User: What is the target, and where does the binder sit?

Model: The target is a Wzt C-terminal domain-containing protein from Actinomycetota, possibly just one domain of it. The site is mostly strands, with adjoining loops. Every outcome here is a prediction, drawn from computed structures of target and binder rather than from measurement.

User: These are the starting sequences.

Target: MRVEAFIADAVQAVGGKLSALGVGWSTLSAPRFPARHDRVALGVIVRIPPEEARAGHHLSVTLLDPGGSARPLGRRPDGNQLTELDAPFSVPAGDAEATATFALNFDGLVFDAPGSYTFVLAVDGREQVRLPFRVQTPPAPEPAEHRAGGYL

Binder, a 68-residue minibinder: MKTEKEEFEELLKKLEEKYGKEKAKKPAPKGITINISDLHFVKESENFDLYYAESNGYLVPVRLKKQQ

How do they meet?

Model: The binder's first strand pairs backbone to backbone with target Thr101, Ala103 and Asn105, and its fourth with target Thr83, Glu84 and Asp86. Binder Glu44 and Asp49 form salt bridges with target Arg76.

User: What do K30E and Y51F do in the opening round?

Model: The pair scores above the start and becomes the parent, the design that later mutations build on. Binder Lys30 only grazes a target loop, whereas Glu30 makes a backbone hydrogen bond with target Gly16. In the third strand, Phe51 rests on target Leu82 as Tyr51 does, minus the hydroxyl. Either mutation could be responsible.

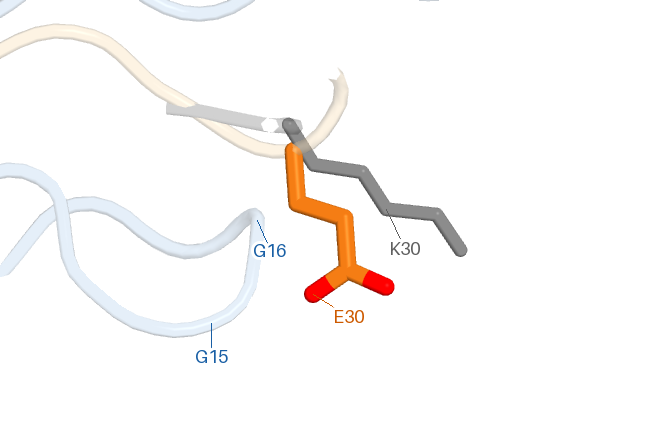
K30E beside target Gly15 and Gly16, with the old side chain gray, the new one orange and target residues blue. Each close-up shows one of several predicted models, with close polar atoms joined by dashes; the text follows the consensus of the predictions, so the two can differ.

User: And E4Q, in the first helix?

Model: It scores level with the parent and is not kept. Glu4 hardly reaches target His58, while Gln4 packs and hydrogen-bonds there, to no predicted benefit.

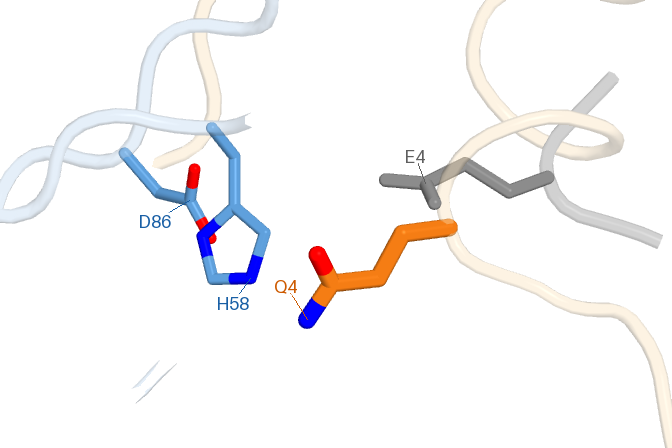
E4Q with target His58 and Asp86.

User: What about P29S?

Model: It is predicted to improve binding and joins the parent. This loop residue goes from brushing target Thr99 to brushing target Gly16, so contacts do not explain the gain.

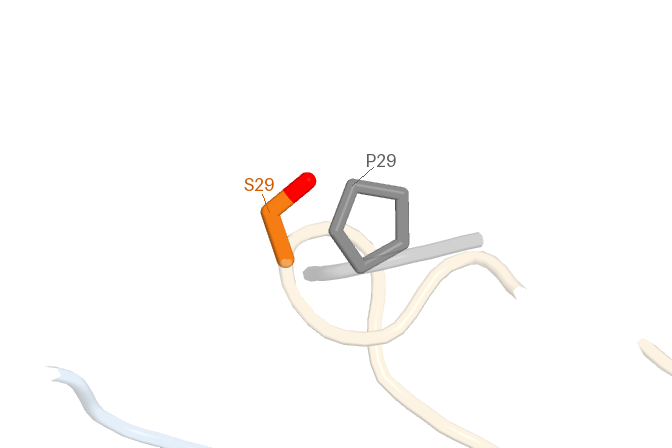
P29S, with no target residue close enough to draw.

User: How do F41E and P61E fare?

Model: They score below the parent and are dropped. In the second strand, Phe41 lies against target Arg76 and Pro77, but Glu41 only skims Pro77. In the fourth, Glu61 keeps proline's contact with target Pro88. Binder Phe8 and Leu64 also lose contacts, so reduced nonpolar packing may be the cost.

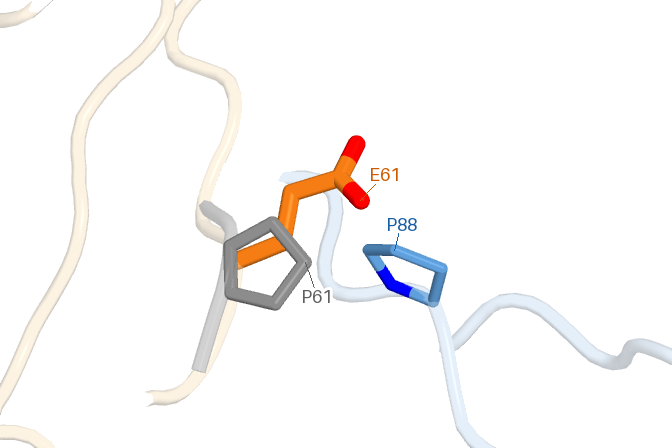
P61E with target Pro88.

User: What happens with E30S and E44W?

Model: Together they are predicted to impair binding, so the parent stays. Ser30 keeps the backbone bond to target Gly16 but loses one to Gly15. Trp44, in the second strand, still touches target Arg76 but cannot form glutamate's salt bridge. Either loss could matter.

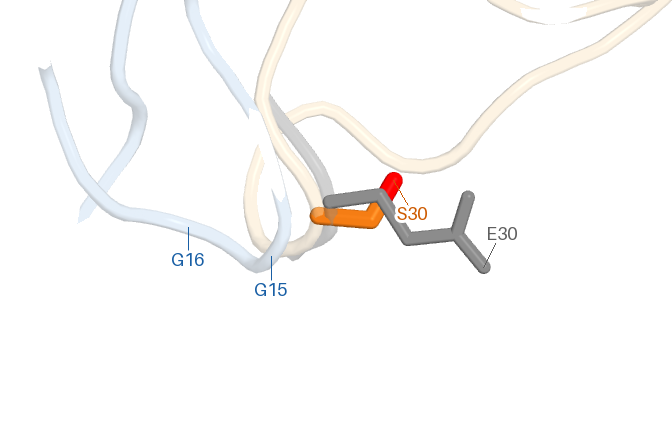
E30S with target Gly15 and Gly16.

User: And A28L, in the loop?

Model: Predicted binding is essentially unchanged, and Ala28 stays. Leucine turns glancing contacts into packing on target Val91, Pro92, Thr99 and Ala100, yet the extra buried surface earns nothing evident.

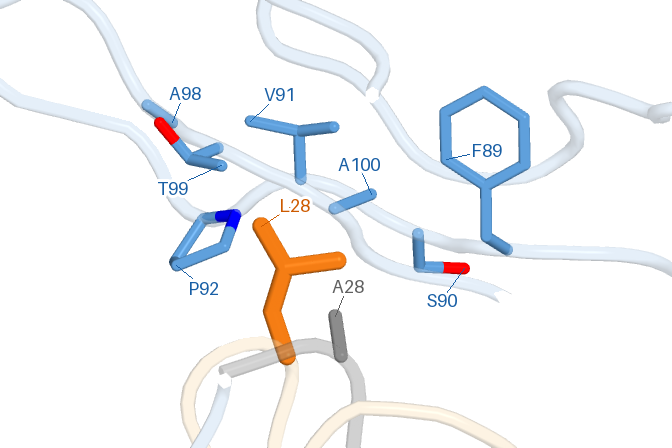
A28L with target residues including Val91, Pro92, Thr99 and Ala100.

User: What about E44Y with K66Y?

Model: This variant scores below the parent and is set aside. Tyr44 packs on target Arg76 and Pro77, giving up the salt bridge. Tyr66, in the fourth strand, settles on target Leu82, which lysine barely reaches, while binder Phe51 loses its hold there. The new rings may simply displace better interactions.

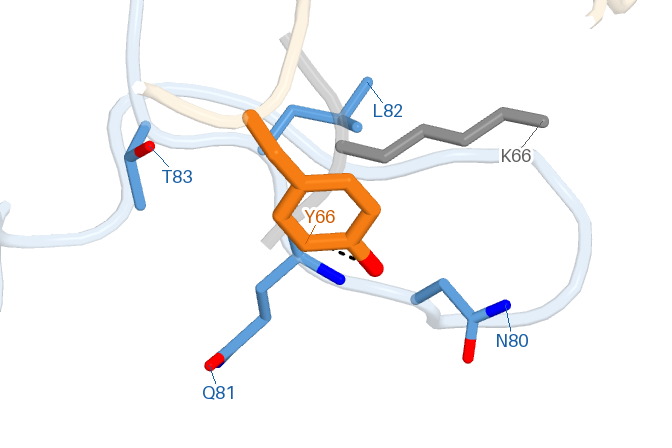
K66Y with target Asn80, Gln81, Leu82 and Thr83.

User: How does a round with E30K and R63Q go?

Model: Binding is predicted to suffer, and neither is kept. Lys30 loses the backbone bond to target Gly15. In the fourth strand, Gln63 preserves backbone pairing with target Asp86 but lacks arginine's packing and salt bridge. Losing that charge pair plausibly hurts, though it is not tested alone.

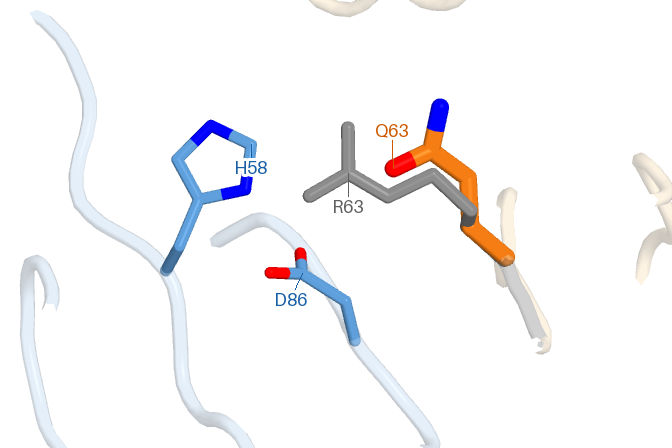
R63Q with target His58 and Asp86.

User: And F8H with G31K?

Model: They score far below the parent and are discarded. In the parent, helix residue Phe8 packs on target His58 and Pro88, and loop residue Gly31 lies close to target Ala13, Gly16 and Thr101. The variant has no reliably predicted placement, so its contacts are unknown. A more polar ring or a crowded loop could each be to blame.

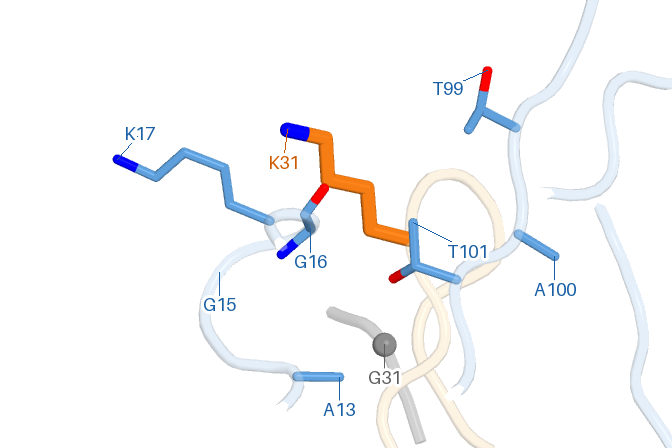
G31K, laid onto the parent's pose, with target residues including Ala13, Gly16 and Thr101.

User: What do E4I and K5E do?

Model: They score far above the parent and are both carried forward. Neither old helix residue has a steady target contact. Ile4 now packs on target His58 and Asp86, Glu5 grazes His58, and binder Phe8 shifts from His58 toward target Ala87. Isoleucine may seat the helix better while removing a negative charge near Asp86, but Glu5 could share the credit.

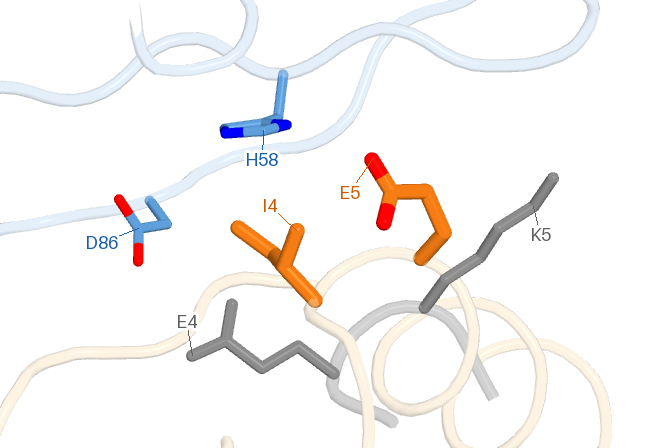
E4I and K5E with target His58 and Asp86.

User: What about F8Y and T33M?

Model: The pair is predicted to impair binding greatly, and the parent stands. Tyr8 keeps phenylalanine's packing on target Asp86, Ala87 and Pro88 and adds hydrogen bonds to Asp86, but binder Ile4 loses that residue. In the first strand, Met33 packs on target Gln12 and Ala103 but forfeits threonine's hydrogen bond to the target Ala13 backbone. As with histidine, added polarity at binder position 8 is a suspect, but both rounds include a second mutation.

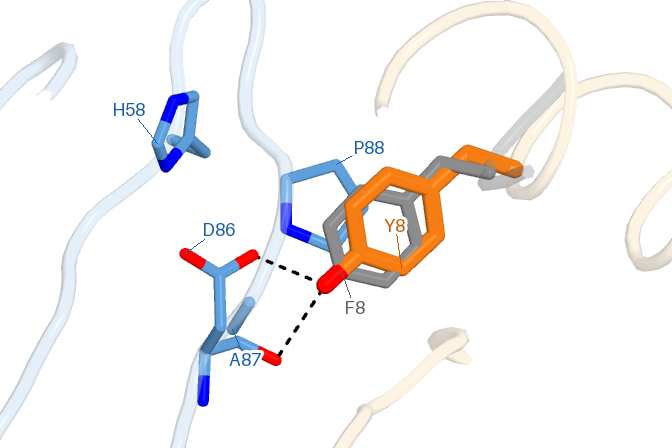
F8Y with target His58, Asp86, Ala87 and Pro88.

User: And E44Y with K65T?

Model: The combination scores below the parent and is not adopted. Tyr44 again trades the salt bridge to target Arg76 for packing, while Thr65 retains lysine's backbone bonds to target Thr83 and Glu84. The missing bridge is a likely cause, though like charges also approach each other, including binder Lys66 and target Arg76.

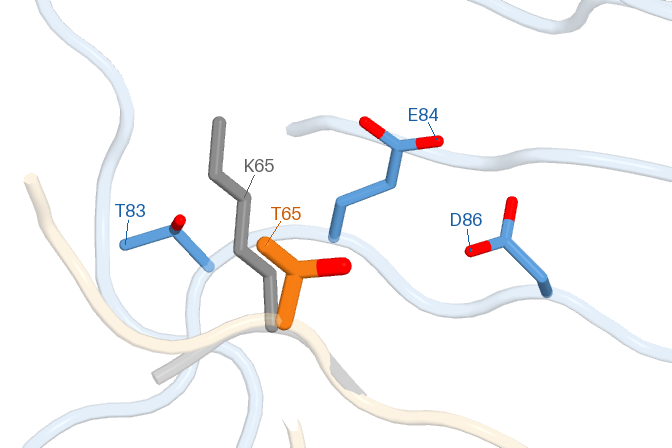
K65T with target Thr83, Glu84 and Asp86.

User: How about E44K and N56R?

Model: Predicted binding weakens, so both are dropped. Lys44 has no steady contact, as might be expected of a positive charge facing target Arg76. In a loop, Arg56 leans on target Val14 in place of asparagine's hydrogen bond to the target Ala13 backbone. Their effects cannot be separated.

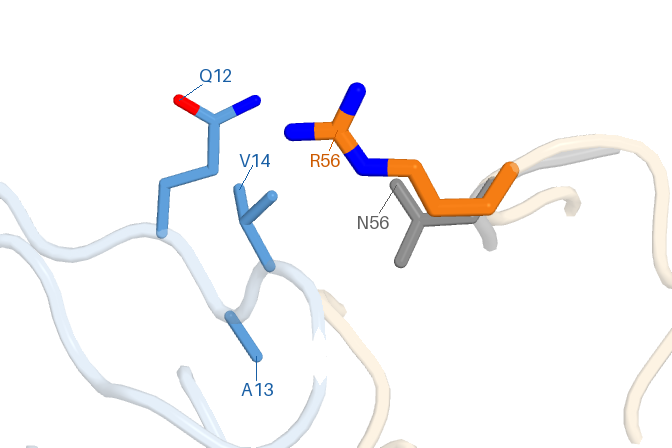
N56R with target Gln12, Ala13 and Val14.

User: What does F51H do?

Model: It scores below the parent, which keeps Phe51. Histidine scarcely meets target Leu82, where phenylalanine packs, and binder Phe41 loses target Arg76. This suggests that the leucine prefers a nonpolar ring beside it.

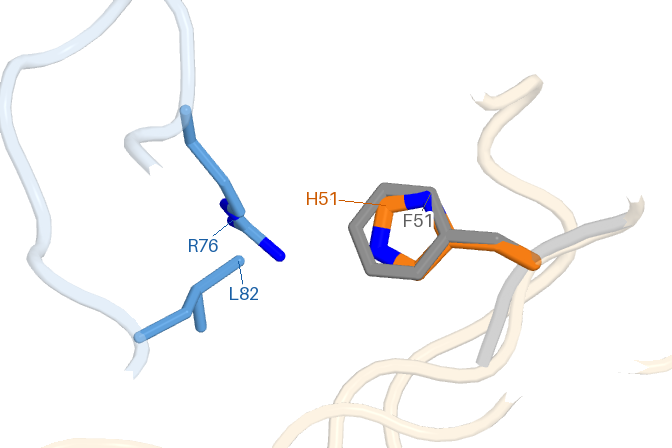
F51H with target Arg76 and Leu82.

User: And I4R?

Model: It is predicted to impair binding, so Ile4 stays. Arg4 packs on target His58 and Asp86 as isoleucine does, adding a hydrogen bond to the first and a salt bridge to the second. Those bonds may not repay the cost of stripping water from a long, charged side chain, which would also fit polar Gln4 bringing no gain.

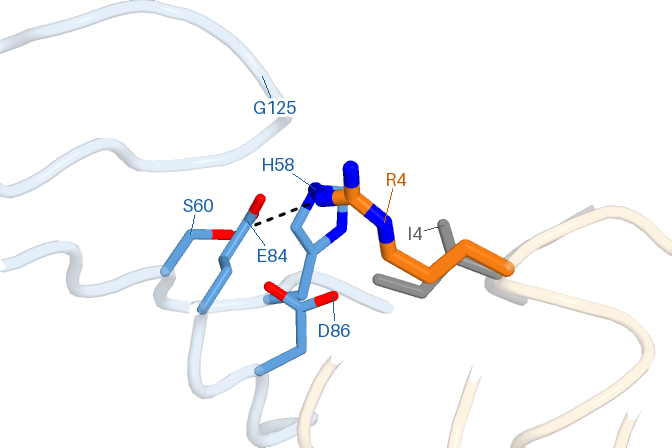
I4R with target residues including His58, Glu84 and Asp86.

User: What about N35Y?

Model: It scores about even with the parent and is not taken up. In the first strand, asparagine's hydrogen bond to target Asn105 gives way to tyrosine packing on target Arg39 and Asn105, apparently a fair exchange.

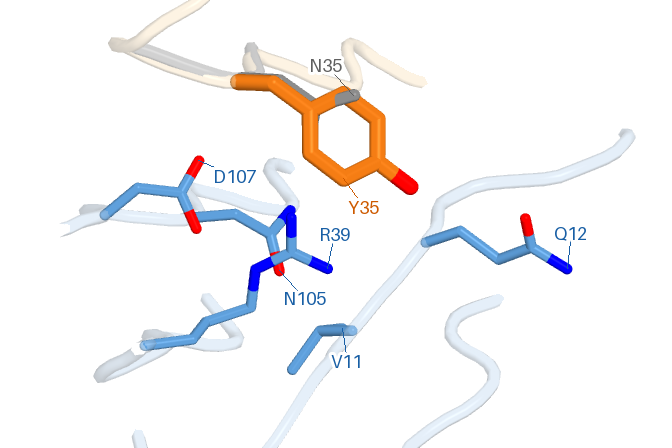
N35Y with target residues including Arg39 and Asn105.

User: Which design is best overall?

Model: The one carrying E4I, K5E, P29S, K30E and Y51F. It scores far above the start, with a confidently predicted interface.

Final sequence: MKTIEEEFEELLKKLEEKYGKEKAKKPASEGITINISDLHFVKESENFDLFYAESNGYLVPVRLKKQQ

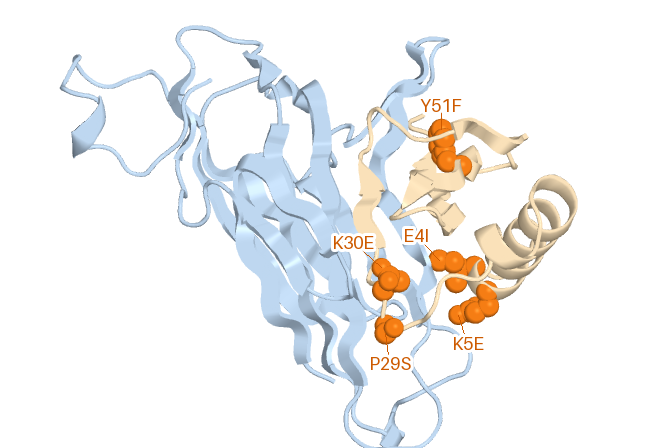
The final complex, target pale blue and binder pale orange, with side chains that differ from the start as orange spheres.

User: So what does this target want from a binder?

Model: The predictions favor keeping both paired binder strands, with Ile32, Ile34, Val62 and Leu64 against the target's phenylalanines and leucines. They also favor nonpolar side chains at three binder positions: Ile4 on target His58 and Asp86, Phe51 on target Leu82 and, less certainly, Phe8 on target Ala87 and Pro88.

Evidence from paired mutations supports an acid at binder position 44 for target Arg76, arginine at 63 for target Asp86, and Thr33 and Asn56 for hydrogen bonds to the target Ala13 backbone. The binder loop does best with Ser29, and Glu30 and Gly31 are worth retaining.

The predictions argue against arginine at binder position 4 and histidine at 51, and more tentatively against polar rings at 8 or losing the charge at 44. Extra bulk at 28 or 35 adds contacts without improving predicted binding.